Our target was a bacterial stress-response A/B barrel domain-containing protein. The site on it brought together a loop near the start of the chain, a helical surface and a neighbouring strand.

The target sequence: MVKHIVMWRLCDEAHGNSAQVNARLMKEKLEALSGRIPGLLSIEVGLDFSCTDSSADVVLYSEFANKAALETYQSHPEHEALKPFIGGATRERRLVDYEC

The starting design, a 78-residue minibinder: MRKVLSLLEQLRRLMDENASEKEIMKIIVEIYEAGQEEVKKNPEVQAAFNEFKNIADIREEYLAAMDKLIEAIQMYLQ

In silico complex, binder last:
Amino acid sequence: MVKHIVMWRLCDEAHGNSAQVNARLMKEKLEALSGRIPGLLSIEVGLDFSCTDSSADVVLYSEFANKAALETYQSHPEHEALKPFIGGATRERRLVDYEC
Amino acid sequence: MRKVLSLLEQLRRLMDENASEKEIMKIIVEIYEAGQEEVKKNPEVQAAFNEFKNIADIREEYLAAMDKLIEAIQMYLQ
């Protein structure tokens, strides 16, 4: 099993929206991938409430059957379709991928 | 090639002006359609176009890829 964890800090404004609105849209768009991508076992998007200098704004917590399933996800058309929205709204991104 | 350049300049302006997702996505699709065959005329433009299509993970890097593509097309058109 592979965990794919991503944290984003968002631009203050993008796509005609505030960071708060874009965070909510990211959650909706990413969680909608559930059941659509082979080997995606679970997907959860969290919205930060702590709002400290150390906080990110959005977290993706996802699980995949194996590394090949993660690669399939990263190149999947439905995931690729989200990249302009997510990338255009993001000022910082960090990720950790690990086997478990 | 001039159509692709015009669309990229419009996209850059829309992003700088904080235009809606709908407007931005519409013009991105138009850029992909206009550029798919046209950029093959020049290897440097094609490479920059492929990099631009590979959508960076953060806005600053995406804008940089767009600007690099604009510059490559401008050099081709000189």

On the target, the loop ran through C11, H15 and G16, the helical surface included K29 and the stretch from E80 to G88, and T90 led into the strand at R91 to R93. Each candidate was an edited copy of the top binder so far, the running best, and was compared with it. All the structures and outcomes were computed, with each verdict coming from a score of the predicted interface rather than from an experiment.

## Candidate 1: I58→T

The first edit, I58→T, fell in a binder loop, where isoleucine lay against the target's T90, R91 and E92. The candidate was about level by the score, so the starting design stayed. Threonine touched the same residues, probably because it branches close to the backbone just as isoleucine does.

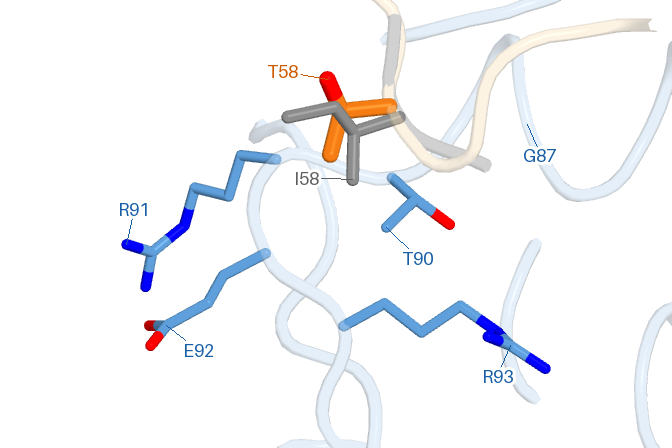
I58→T beside target T90, R91 and E92, with the old side chain in gray, the new one in orange and target residues in blue. Each close-up shows one of several predicted models, with close polar atoms joined by dashes; the text counts only contacts that most of the models share.

## Candidate 2: E21→T/R59→Q

In the binder's second helix, E21 formed a salt bridge with target K29 and touched H15 and F85. In its fourth helix, R59 rested on target C11 and G88 and made backbone hydrogen bonds with G87 and T90. By the model, replacing both made the design far less likely to bind. No reliable pose emerged. Losing the charge pair or arginine's long reach could have been responsible.

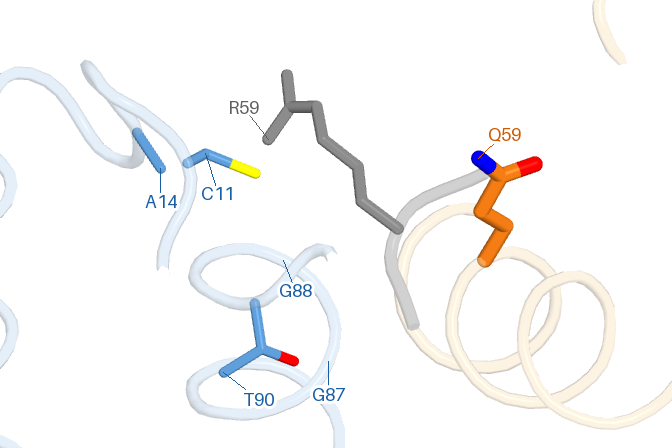
R59→Q with target C11, G87, G88 and T90.

## Candidate 3: N54→H

N54, in the binder's third helix, only grazed target K83. With histidine there, the design was far inferior by the score and could not be placed with confidence. The ring may have been hard to accommodate, but so light a contact did not explain so large a drop.

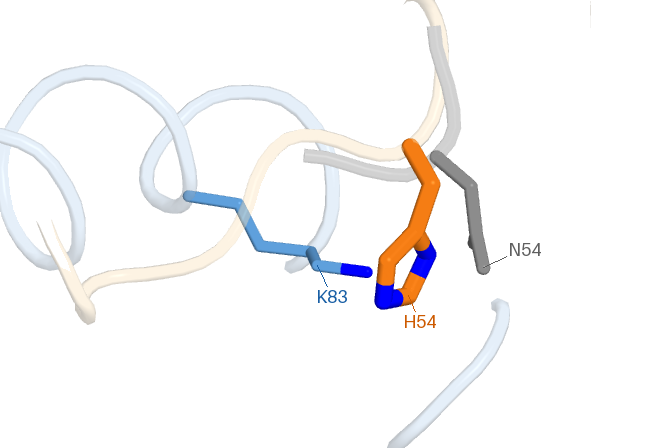
N54→H near target K83, with the variant overlaid on the earlier design's pose.

## Candidate 4: D57→K

D57→K reversed the charge of a binder loop residue that leaned on target R93 and formed a salt bridge with it. Binding became much less likely, by the model, and the pose was uncertain. Plausibly, an attraction had turned into a repulsion between two positive side chains.

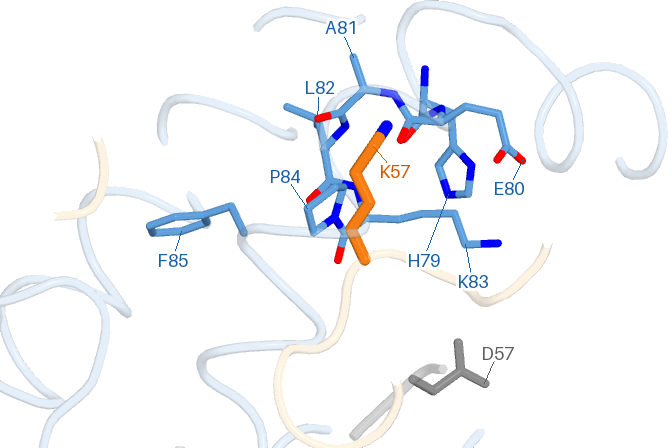
D57→K superimposed on the earlier design's pose, with target H79 through F85 drawn.

## Candidate 5: N18→R/I24→S

The binder's loop residue N18 hydrogen-bonded to target E13 and to the backbone of A14, H15 and G16, while I24, in its second helix, just brushed target H15. The score put this pair of edits far below the running best. There was no dependable structure to inspect. Arginine may have been too long to reproduce asparagine's bonds, though serine's loss of hydrophobic bulk could also have mattered.

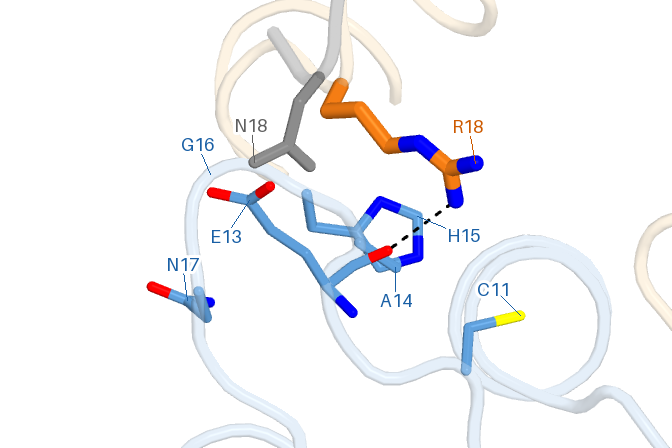
N18→R beside the target loop, including E13, A14, H15 and G16.

## Candidate 6: S20→H/I58→N

Both edits lay in binder loops: S20 skimmed target H15 and G16, and I58 sat against target T90, R91 and E92. This candidate was far less likely to bind, by the model, which settled on no trustworthy arrangement. Asparagine lacks the early branch shared by isoleucine and threonine, a possible cause that could not be separated from the new histidine.

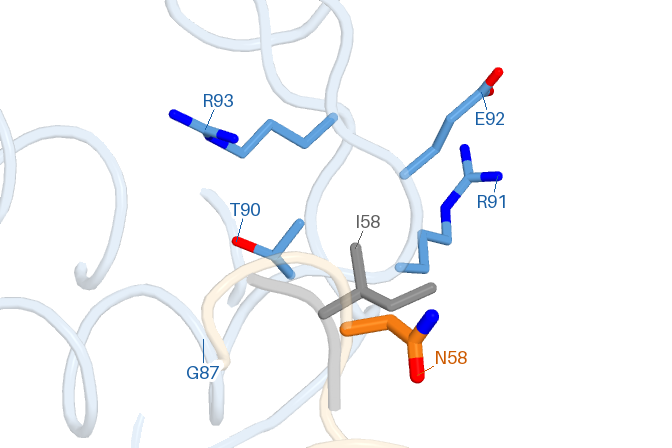
I58→N with target G87 and T90 through R93.

## Candidate 7: I24→W/K53→R

Here the binder's I24, in faint contact with target H15, became tryptophan, and K53, a third-helix residue with no steady partner on the target, became arginine. The result was superior by the score and became the running best.

W24 hydrogen-bonded to target H15 and packed against H15, P84 and F85, while R53 still had no lasting contact. The binder's A56 gained contacts with target K83 and G87, although its N18, A19 and E21 each lost a hydrogen bond to the target loop. Tryptophan seemed the likelier contributor, since its broad ring can cover proline and phenylalanine while donating a hydrogen bond, but neither edit was tested alone.

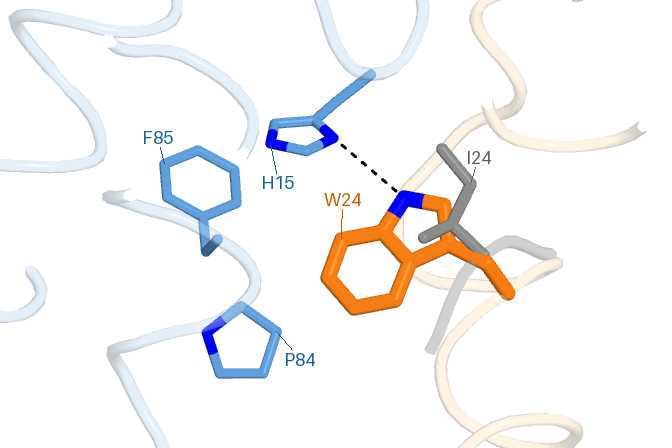
I24→W with target H15, P84 and F85.

## Candidate 8: V29→E

V29, in the binder's second helix, had no consistent contact with the target. Glutamate there made the design more likely to bind, by the model, and the edit was carried forward.

E29 had no steady target contact either. Elsewhere, binder R53 gained a salt bridge with target E80, and target R93 exchanged its contacts with binder D57 for contacts with A56 and I58. A56 also lost its backbone bond to target G87. The benefit was presumably indirect; the contacts did not reveal its cause.

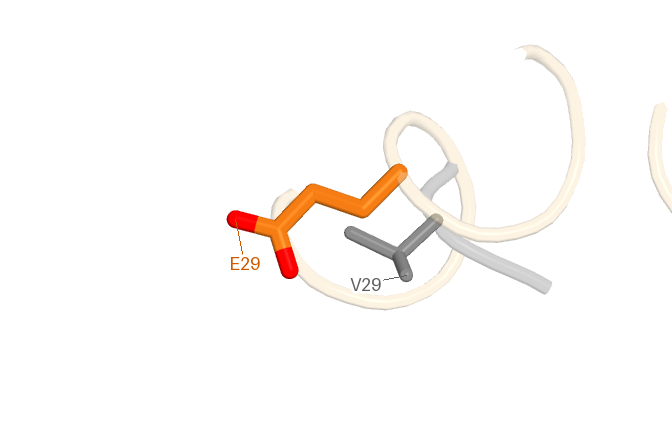
V29→E, with no target residue near enough to be drawn.

## Candidate 9: I58→T

I58→T came up again, now with the binder's isoleucine touching target T90 through R93. The score was essentially unchanged, and the edit was not kept. T58 reached only T90 and R91. Binder I55 and D57 gained packing, while the bridge from R53 to target E80 and hydrogen bonds from binder N54 and A56 disappeared. Those changes may have cancelled out.

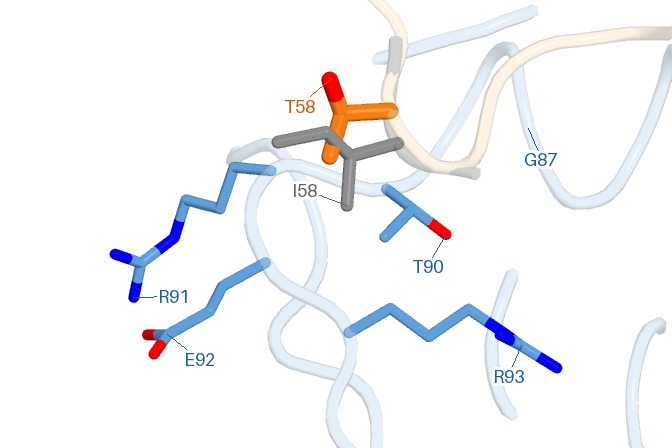
I58→T alongside target G87 and T90 through R93.

## Candidate 10: A19→V/Y62→W

The binder's loop residue A19 lightly touched target H15 and G16, and Y62, in its fourth helix, rested on target P84 and G87. Enlarging both gave an inferior design by the score. V19 remained peripheral, and W62 met target P84 and G88. Binder N18 gained hydrogen bonds, but R53, N54 and A56 lost polar contacts. The larger ring may have nudged that part of the binder, though valine could not be excluded.

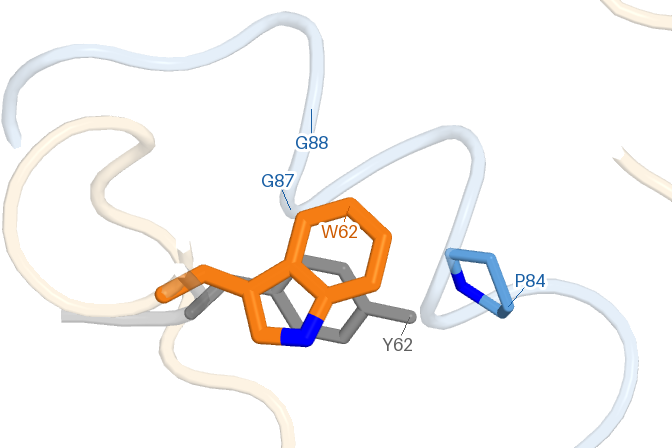
Y62→W with target P84, G87 and G88.

## Candidate 11: I58→E

I58→E put a negative charge where the binder loop lay along target T90 through R93. By the model, the candidate was much less likely to bind. E58 still touched R91 and E92 and hydrogen-bonded to the backbone of R93, but it lost T90, and binder A56 lost its own bond to R93. An acidic side chain beside target E92 probably cost more than the new bond returned.

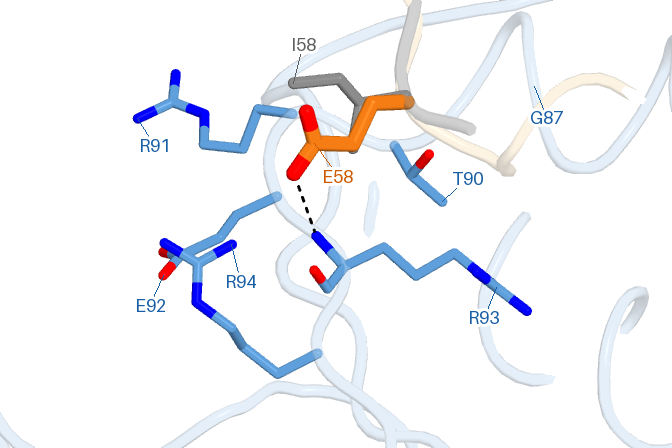
I58→E with target G87 and T90 through R94.

## Candidate 12: I55→A/I58→T

Two isoleucines in the binder loop were trimmed: I55, which by now only grazed target K83, and I58, along target T90 through R93. This design proved superior by the score and took over as the running best.

A55 stayed in slight contact with K83, and T58 rested on T90 and R91. Binder D57 recovered its salt bridge with target R93, while N54 and A56 lost backbone hydrogen bonds. Since I58→T alone had been neutral on the same background, I55→A appeared to make the difference, at least alongside threonine. Perhaps the smaller side chain let the loop settle differently.

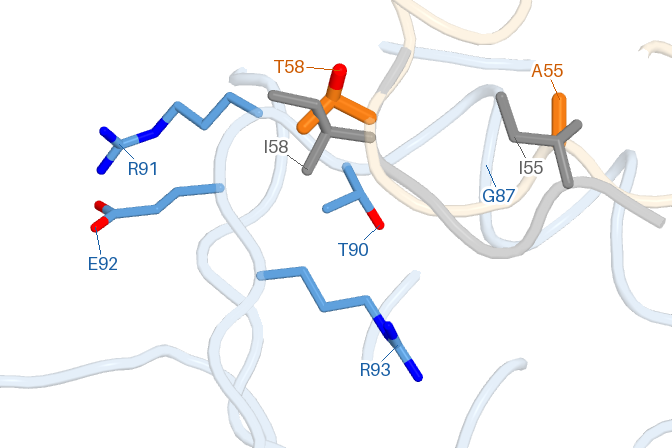
I55→A/I58→T, with target G87 and T90 through R93.

## Candidate 13: A56→G

A56→G removed the methyl group from a binder loop residue that pressed on target K83. The design was about as likely to bind as before, by the model, and alanine stayed. G56 merely skimmed target K83, I86 and G87, while binder D57 added packing against target R93, possibly making up the loss.

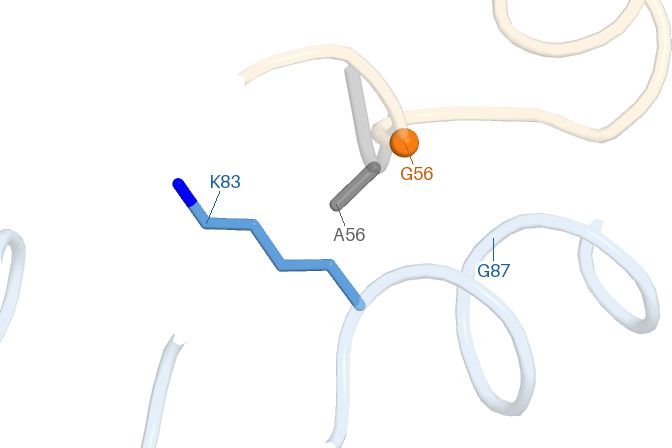
A56→G near target K83 and G87.

## Candidate 14: R53→K/T58→V

The binder's R53 was paired with target E80, and its T58 lay on target T90 and R91. With lysine and valine in their places, the candidate was inferior by the score. K53 lost the salt bridge and only brushed target K83, whereas V58 extended its packing to E92 and R93, and binder D57 gained a backbone bond to target T90. The missing bridge seemed the likelier cause, although the edits were not separated.

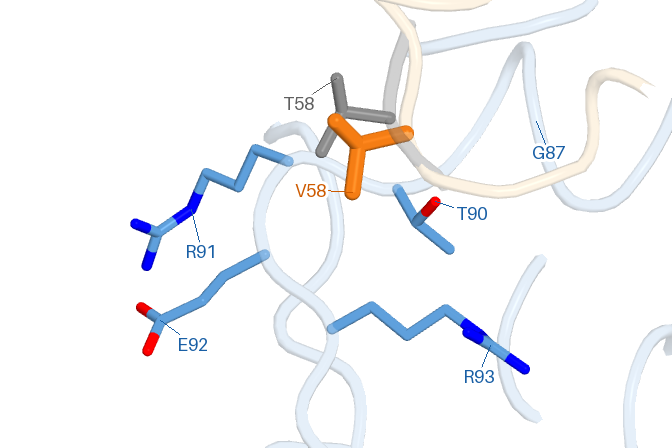
T58→V beside target T90 through R93.

## Candidate 15: W24→Q/R59→H

Binder W24 covered target H15, P84 and F85, and binder R59 lay against target C11 and G88 amid backbone hydrogen bonds. After these edits, binding was far less likely, by the model. H59 preserved arginine's contacts. Q24 kept the hydrogen bond to H15 but lost the ring's packing, and binder A56 and Y62 lost contacts as E21, M25 and D57 gained others. This suggested that tryptophan's surface mattered beyond its hydrogen bond, though losing arginine's charge may have contributed.

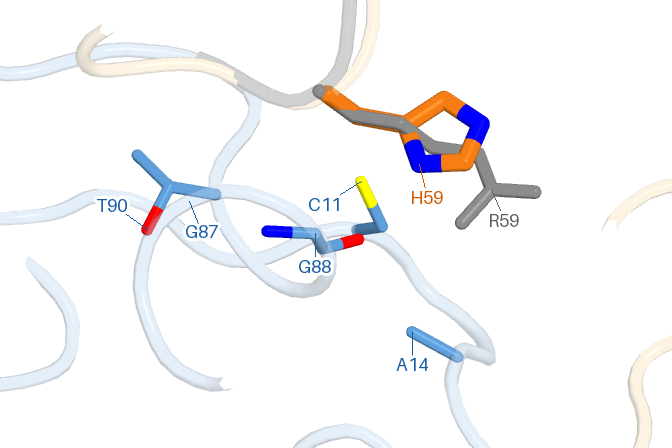
R59→H with target C11, G87, G88 and T90.

## Candidate 16: N54→H/T58→N

In the running best, N54 hydrogen-bonded to target K83, and T58 touched target T90 and R91. Changing both left the design far inferior by the score. H54 lost the bond and only grazed target E80 and K83, while N58 retained threonine's contacts. Histidine was the stronger suspect, having done badly alone in candidate 3, but asparagine had also appeared in a poor pair.

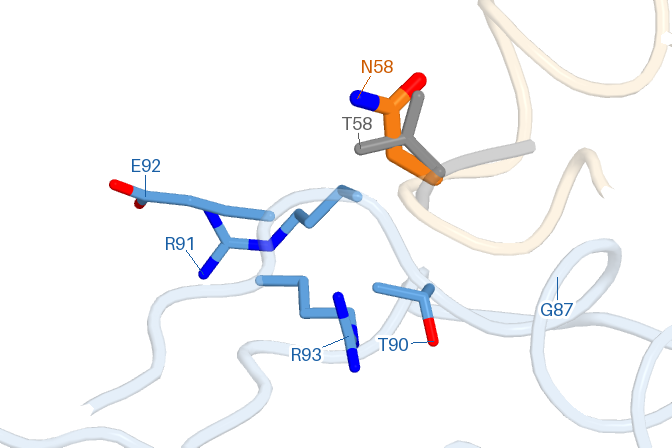
T58→N with target G87 and T90 through R93.

## Candidate 17: W24→R/A55→V

These edits replaced the binder's tryptophan over target H15, P84 and F85, and enlarged its loop alanine, which scarcely reached target K83. The model rated the candidate much less likely to bind and gave no reliable pose. Charged arginine probably suited that largely nonpolar patch poorly, and valine may have undone the benefit of a small residue at binder position 55.

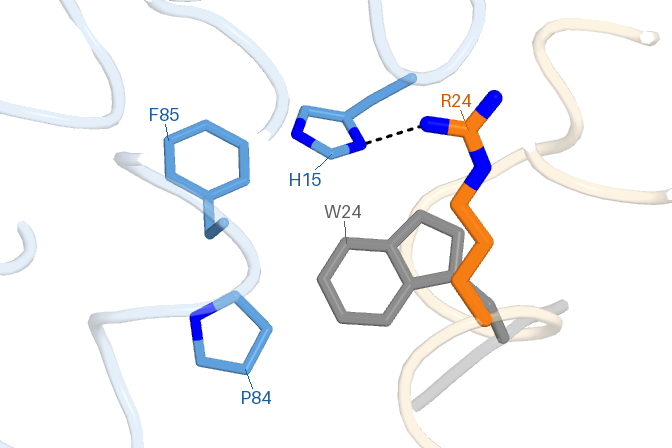
W24→R with target H15, P84 and F85.

## The final design and its lessons

The overall best was candidate 12, carrying I24→W/V29→E/K53→R/I55→A/I58→T. It was far superior to the start by the score, with a confidently predicted interface.

Its sequence: MRKVLSLLEQLRRLMDENASEKEWMKIIEEIYEAGQEEVKKNPEVQAAFNEFRNAADTREEYLAAMDKLIEAIQMYLQ

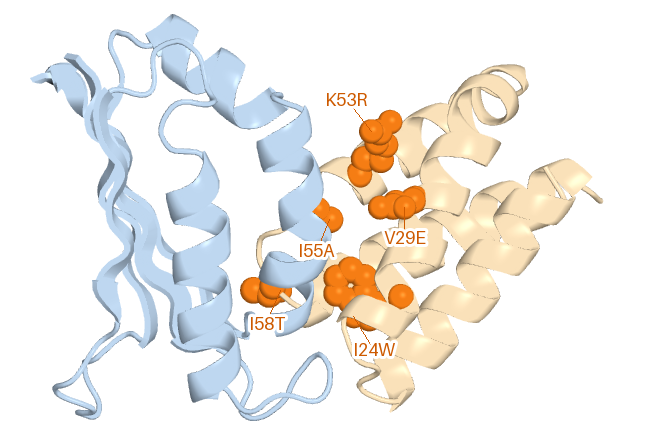
The whole final complex, with the target in pale blue, the binder in pale orange and side chains that differ from the start as orange spheres.

The predictions favored a large aromatic side chain at binder position 24, spanning target H15, P84 and F85, with binder I28 and Y62 also resting on P84. Around that patch they favored complementary charges: binder E21, R53 and D57 opposite target K29, E80 and R93, respectively. Binder N18 and R59 supplied packing and backbone hydrogen bonds, and N54 hydrogen-bonded to target K83.

In the binder loop, the model preferred a small residue at 55 alongside threonine at 58, and it accepted isoleucine at 58 and glycine at 56. Glutamate at 29 helped for no evident reason. The clearest things to avoid in the binder were lysine at 57, glutamate at 58 and histidine at 54. Paired edits also argued, less directly, against giving up the ring at 24, the salt bridges at 21 and 53, or the native side chains at 18 and 59.